A glutamate, flanked by an isoleucine and a glycine on a β-strand, marked the site where a nanobody was modelled against the energy transducer TonB from Alphaproteobacteria. All structures and outcomes here were predictions, with no affinity measurements behind them.

Target sequence: AQQAAQASAPAAPTARRGAADGLDVSAPPGASRNYAAKVRSWLYAHKIYPRRARMRHEEGRVQVRFVIDRAGVLIEGVIIQGSGNGALDEEAAAMMRRASPFPKAPGDVPGERIEFVAPIEFILPV

Starting nanobody: QVQLVESGGGVVQTGDSLMLSCTVSGHTSSVNAVGWFRQTPRKQREFVAAIMRLLGTTIYGNSVKGRFTVSRDNAKNMVYLRMNSLKPEDTAVYFCAVIVNSVVLTRNPEEYDYWGQGTQVTVSS

This is the structural model for those sequences.
């Protein structure tokens, strides 16, 4: 029963938004699909495309890993794979900080610490 | 306020190993991560390695990945940098530094709040 049908539809491959997460299953195996999607959407809602990077038309992808407690407080954030662009990497770090606290973990998500791996994509709309 | 003292530097030969230590004192409960950086006269400060205090997550600079290992002993408030297969290019002053104002580990030296005085490592041919 923990693995009910996934709540989120797969992200459209061509729909590019600040919250284009594409990875709705990066949470630990015991985590609720709904909670993982909520946390990821929450993180992406805190993305601010750096002005310098936007003006220079710089795009990229930053892979992050973060850990929150049950109250949603960020315990640890790491850029595990940078974009090659300092401004984009700095924003990825800053958005994790701004997003704390994340939505609280529901009772059906186990563990005192919940780990997420997520891509953060910086793509300019056409 | 946090104080950092590096030790273990010296002169070694190409191919040797060396271990640096960083002793962290003062308000150590506020320390979230410890990083190692190195400085040569010609270049800006280069990120070497870092370790998170709580969960032990590590990251490495590309030039040292696979050769250097960062580790910690939280009970002793010490962090270590084991440097294997040393090359002349590793010659530098090595600094440890700490992050106290964030739980996000970063390679950017401007995000590190306190710095040690450095220890010289010289690798001869």

Residues were numbered sequentially along each chain, not by an antibody scheme. The glutamate was target E76, and the nanobody's CDR2 loop gathered around it. CDR3 formed backbone hydrogen bonds with target G77 and reached the helix bearing target E90, A93, M96 and R97. This nanobody served as the first working design.

Trial 1 made the edit L55E in CDR2, where the leucine had rested against target V67 and E76. The variant was far inferior by the score. No reliable pose emerged, probably because a negative charge had replaced a nonpolar contact beside the target's own glutamate.

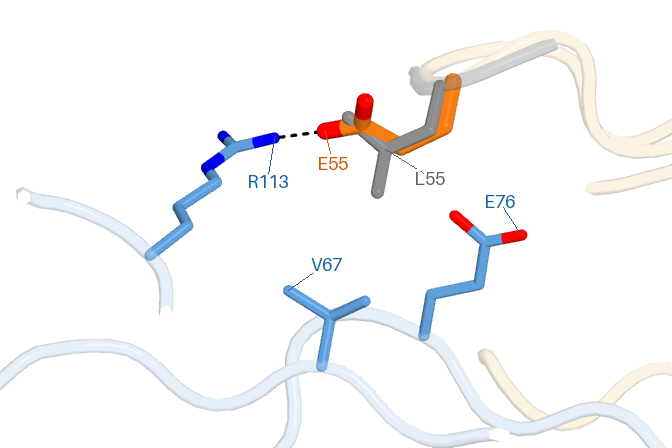
L55E is shown with the old side chain in gray, the new one in orange, and target V67, E76 and R113 in blue. The close-ups each come from a single predicted structure, whose polar contacts are dashed; only those that persist from model to model count as bonds in the text.

Trial 2, L55F/L105P, changed the same leucine along with one in CDR3, which had touched target V78 and bonded to G77 through its backbone. By the score, this pair was far inferior. The nanobody could not be placed with confidence. Proline lacks an amide hydrogen and may have broken the strand pairing, although the phenylalanine could also have contributed.

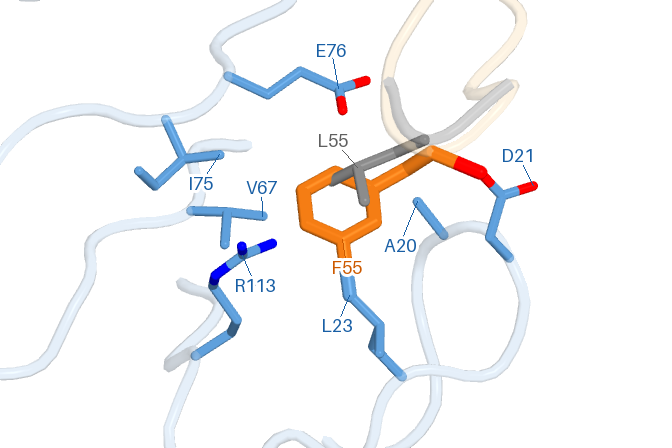
L55F is shown near target V67, I75, E76 and R113.

In trial 3, I59A/L105H replaced that CDR3 leucine and a CDR2 isoleucine that had only grazed target V78 and I79. The result was far inferior to the working design. It had no dependable pose; perhaps histidine was too polar beside target V78, but neither edit was tested alone.

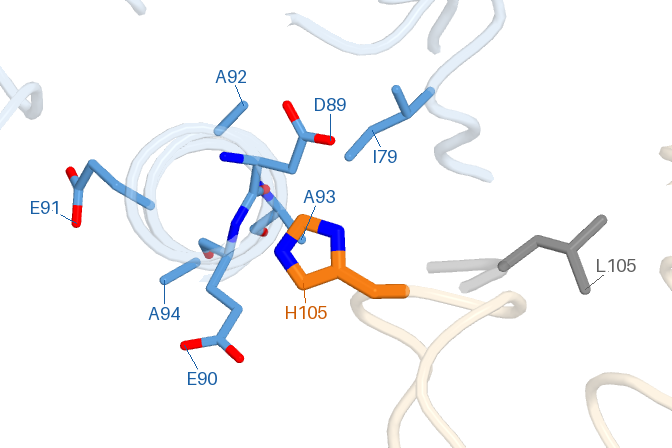
L105H is overlaid on the earlier pose, near target I79, E90 and A93.

Trial 4 tried T57Q/V104E. The CDR2 threonine had hydrogen-bonded to target E76 and touched V78, while the CDR3 valine had nestled among target G77, A93, M96 and R97. The score rated the variant far inferior. Its placement was uncertain. Glutamine may have been too long, or glutamate too polar for the space between strand and helix.

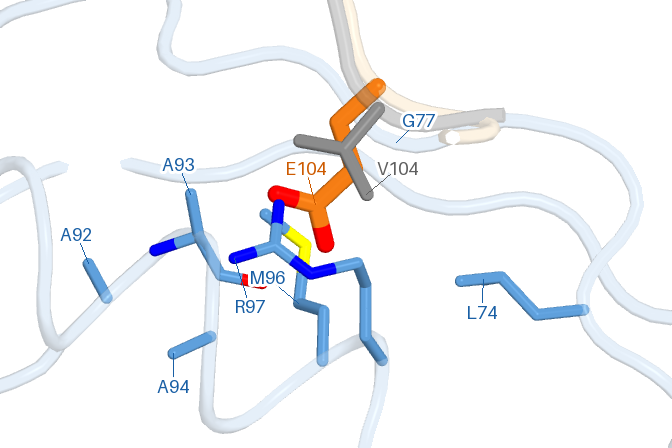
V104E is overlaid on the earlier pose, among target G77, A93, M96 and R97.

Trial 5 introduced M52S/L54K in CDR2. The methionine had leaned on target E76, and the leucine had brushed target I75 and R113. This pair was superior by the score and became the working design. Binder S52 now hydrogen-bonded to target E76, while binder K54 kept the same faint contacts. A hydroxyl plausibly suited the carboxylate better than methionine had, though the lysine's charge might also have helped.

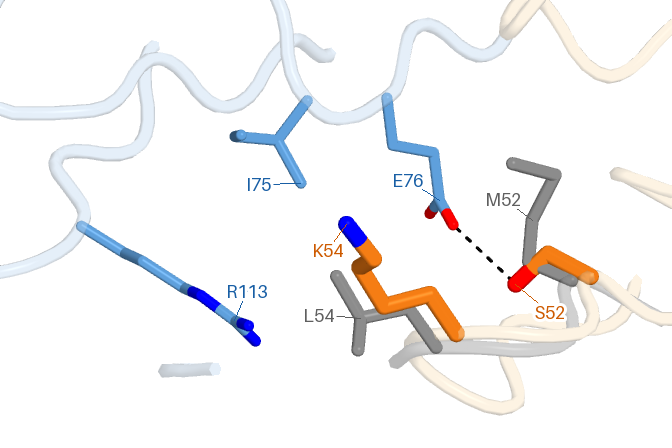
M52S/L54K is shown with target I75, E76 and R113.

Trial 6 applied V104E alone, at a valine then touching target G77, A93 and R97. It proved far inferior by the score. No convincing complex formed in the model, suggesting that burying a carboxylate cost more than nearby target R97 could repay.

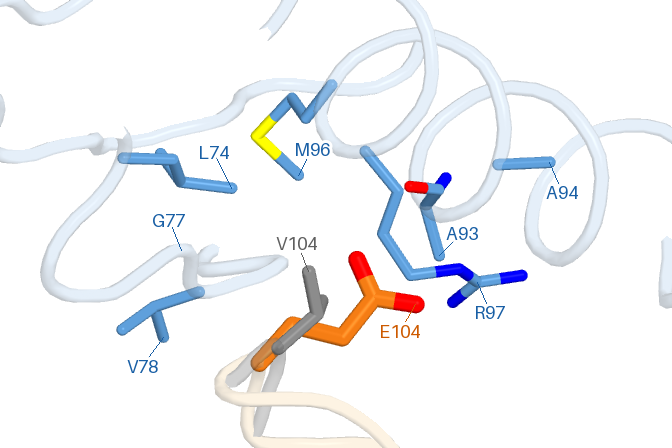
V104E is laid onto the earlier pose beside target G77, A93, M96 and R97.

Trial 7, V103Y, altered a CDR3 valine that had lain against target L74, I75 and E76 and paired with the G77 backbone. The variant was inferior by the score. Tyrosine kept the backbone bond, and binder L105 gained one to target I79, but the valine's packing disappeared. The ring was probably too large to settle there.

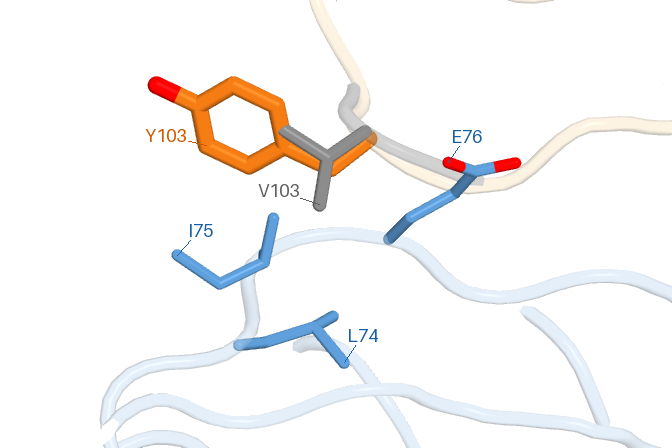
V103Y is shown against target L74, I75 and E76.

Trial 8 used L55W/I59T, replacing the leucine on target V67 and E76 and the isoleucine skimming target V78 and I79. The score judged it inferior. Tryptophan contacted target I75, E76 and R113 and hydrogen-bonded to E76; threonine touched target V78 and bonded to the I79 backbone. Binder N62 and K65 also bonded to target Q81, and binder R107 met target I79. Losing target V67 may have outweighed these additions, but the contacts gave no clear explanation.

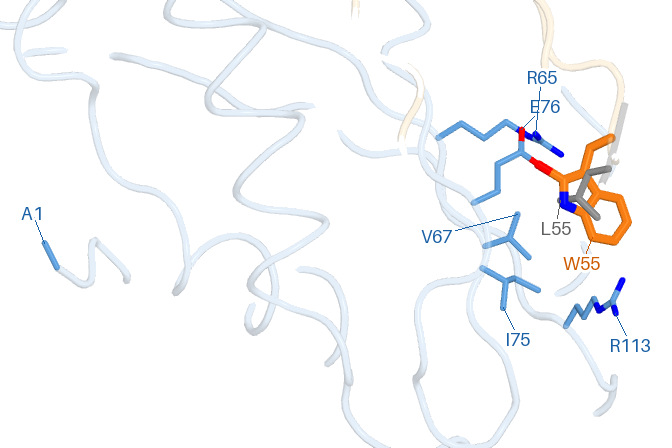
L55W is shown among target R65, V67, I75, E76 and R113.

In trial 9, L55G removed the side chain lying on target V67 and E76. This was far inferior by the score. No trustworthy pose remained, which suggested that the leucine's nonpolar bulk mattered, or that glycine left the loop too flexible.

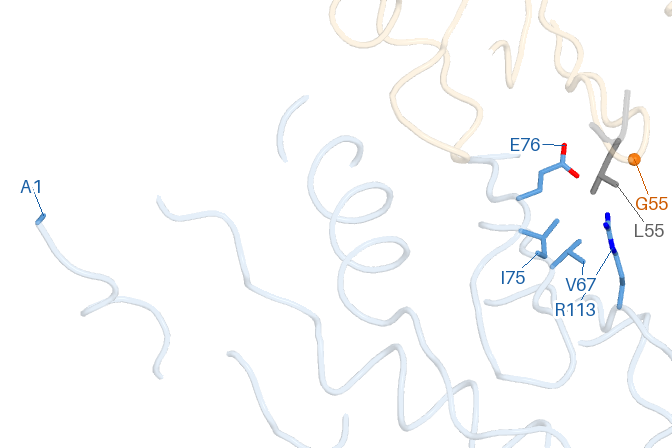
L55G is shown beside target V67, I75, E76 and R113.

Trial 10 made S52K at the serine bonded to target E76. The variant came out far inferior, and its pose was unresolved. Although lysine could in principle pair with glutamate, its long, charged side chain probably could not reproduce the serine's close hydrogen bond.

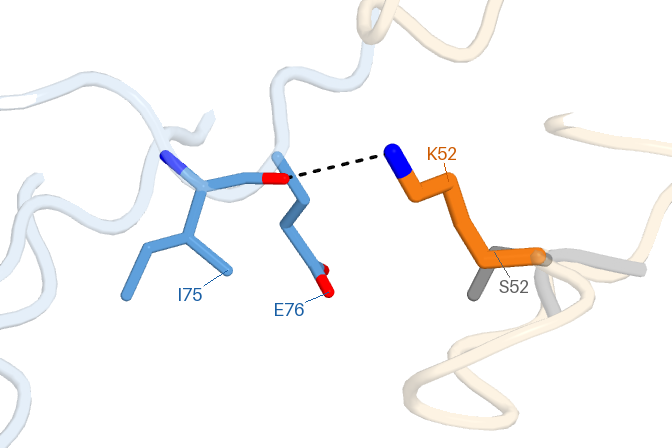
S52K is shown with target I75 and E76.

Trial 11 combined T57S/V103I. The threonine had bonded to target E76 and touched V78; the valine had contacted target L74, I75 and E76 and paired with G77. Superior by the score, this became the working design. Serine kept the bond to target E76, and isoleucine kept target L74 and the G77 pairing. Binder K54 now rested on target I75, while target I79 gained packing from binder V104 and a backbone bond from L105. Binder N108 lost its bond to target E90. A closer fit along the strand may have explained the gain, which could not be assigned to either edit.

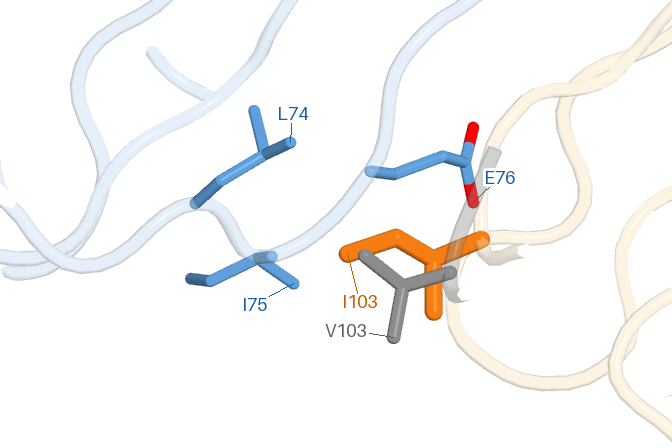
V103I is shown next to target L74, I75 and E76.

Trial 12, R107S, replaced a CDR3 arginine that had hydrogen-bonded to the backbone of target I80. The edit was superior by the score and was carried forward. Serine made no lasting target contact, but binder N108 regained its bond to target E90. The smaller residue may have let the loop settle toward the helix.

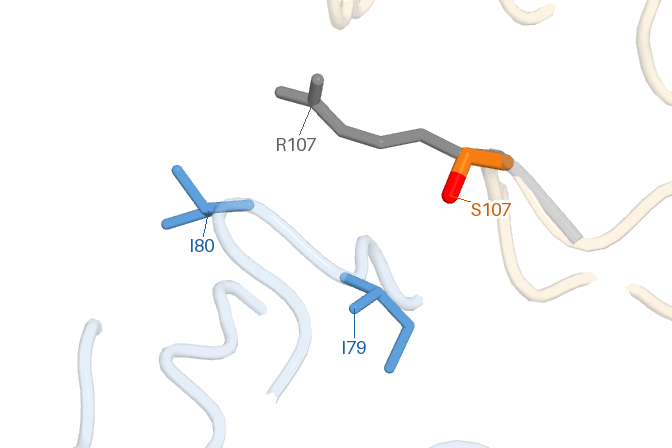
R107S is shown near target I79 and I80.

Trial 13 tested L55F/S57A. The leucine by then touched target V67, I75, E76 and R113, and the serine bonded to target E76. By the score, the pair was far inferior. Phenylalanine lost target V67 while keeping the rest, alanine only grazed target E76 and V78, and binder I103 picked up target I75. The missing hydroxyl, the lost valine contact or both were likely responsible.

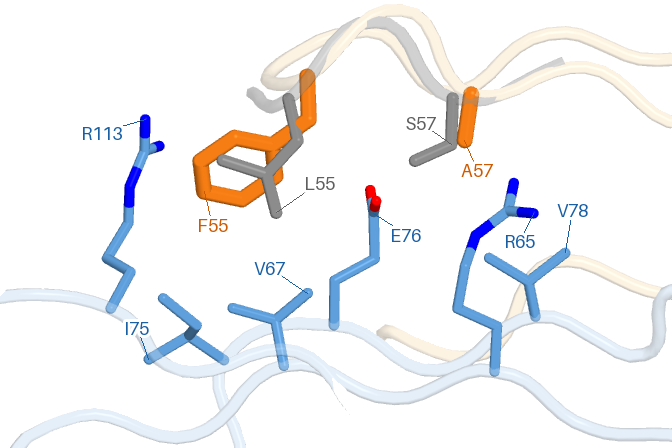
L55F/S57A is shown with target V67, I75, E76, V78 and R113.

Trial 14 made S52N/I59V, at the other serine bonded to target E76 and the isoleucine lightly touching target V78 and I79. The outcome was far inferior by the score. With no reliable pose to inspect, a poor fit of the amide beside the glutamate was only a guess, and the valine could not be cleared.

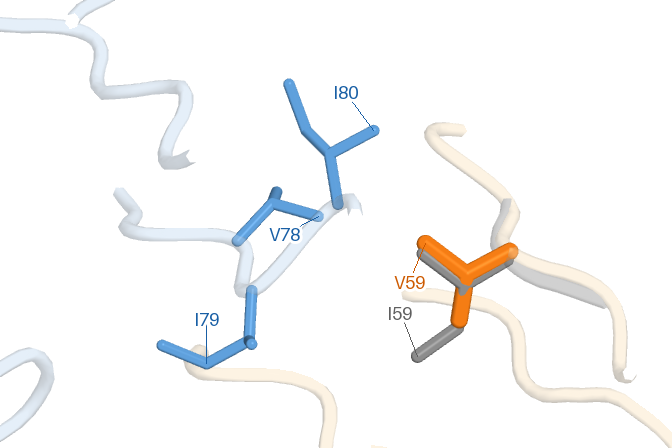
I59V is overlaid on the earlier pose, by target V78, I79 and I80.

Trial 15, S52N/K54R, changed that serine together with the lysine lying on target I75, near the similarly charged R113. This variant too was far inferior and could not be confidently positioned. Its overlap with trial 14 cast suspicion on asparagine, though that edit was never isolated.

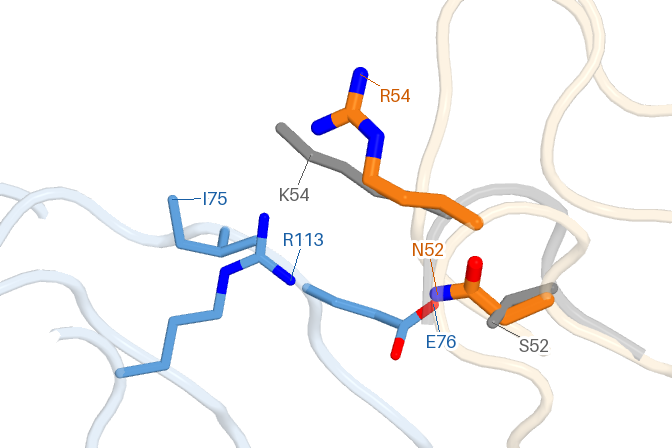
S52N/K54R is laid onto the earlier pose with target I75, E76 and R113.

Trial 16 tried I59W/N108K, at the isoleucine brushing target V78 and I79 and the asparagine bonded to target E90. The score found it far inferior. Tryptophan lay against target V78 and I80, but lysine had no steady partner. Binder K54 left target I75, binder V104 traded target G77 and I79 for R97, and binder L105 met target E76. The lost hydrogen bond or the added bulk may have shifted both loops.

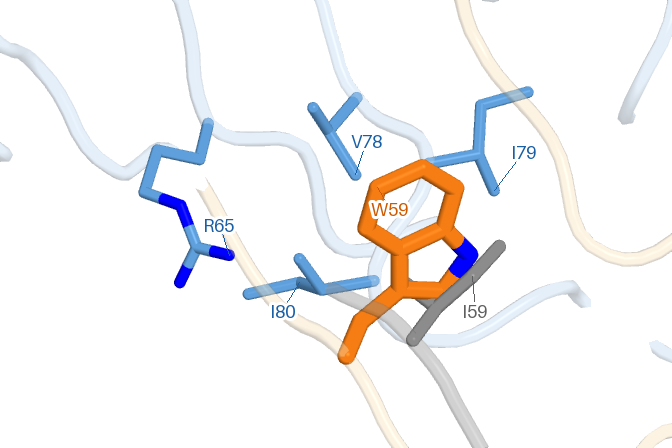
I59W is shown beside target R65, V78, I79 and I80.

The best design overall was that of trial 12, carrying M52S/L54K/T57S/V103I/R107S. It was far superior to the start by the score, and its interface was predicted with confidence.

Final nanobody: QVQLVESGGGVVQTGDSLMLSCTVSGHTSSVNAVGWFRQTPRKQREFVAAISRKLGSTIYGNSVKGRFTVSRDNAKNMVYLRMNSLKPEDTAVYFCAVIVNSIVLTSNPEEYDYWGQGTQVTVSS

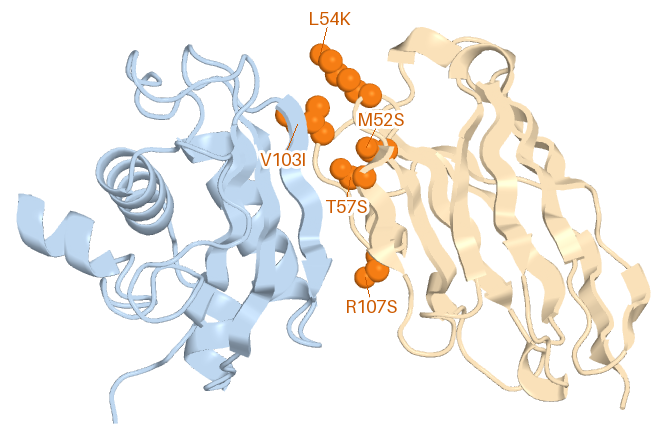
The final complex is shown with the target in pale blue, the binder in pale orange and the changed side chains as orange spheres.

The predictions favored a binder that met target E76 with small hydroxyl side chains at positions 52 and 57, and kept leucine at 55 to reach target V67. In CDR3 they favored aliphatic residues at 103 to 105: I103 and L105 paired with the target strand's backbone, while V104 fitted between strand and helix. Toward that helix, binder N108 bonded to target E90 and the unedited S102 to target R97, and serine was preferred to arginine at binder position 107.

Single edits argued against glutamate at binder positions 55 and 104, glycine at 55, lysine at 52 and tyrosine at 103. Paired edits cautioned, less certainly, against asparagine at 52, aromatic rings at 55, losing the hydroxyl at 57, proline or histidine at 105, and lysine at 108. Overall, the models favored compact side chains that preserved the strand pairing and the hydrogen bonds to target E76.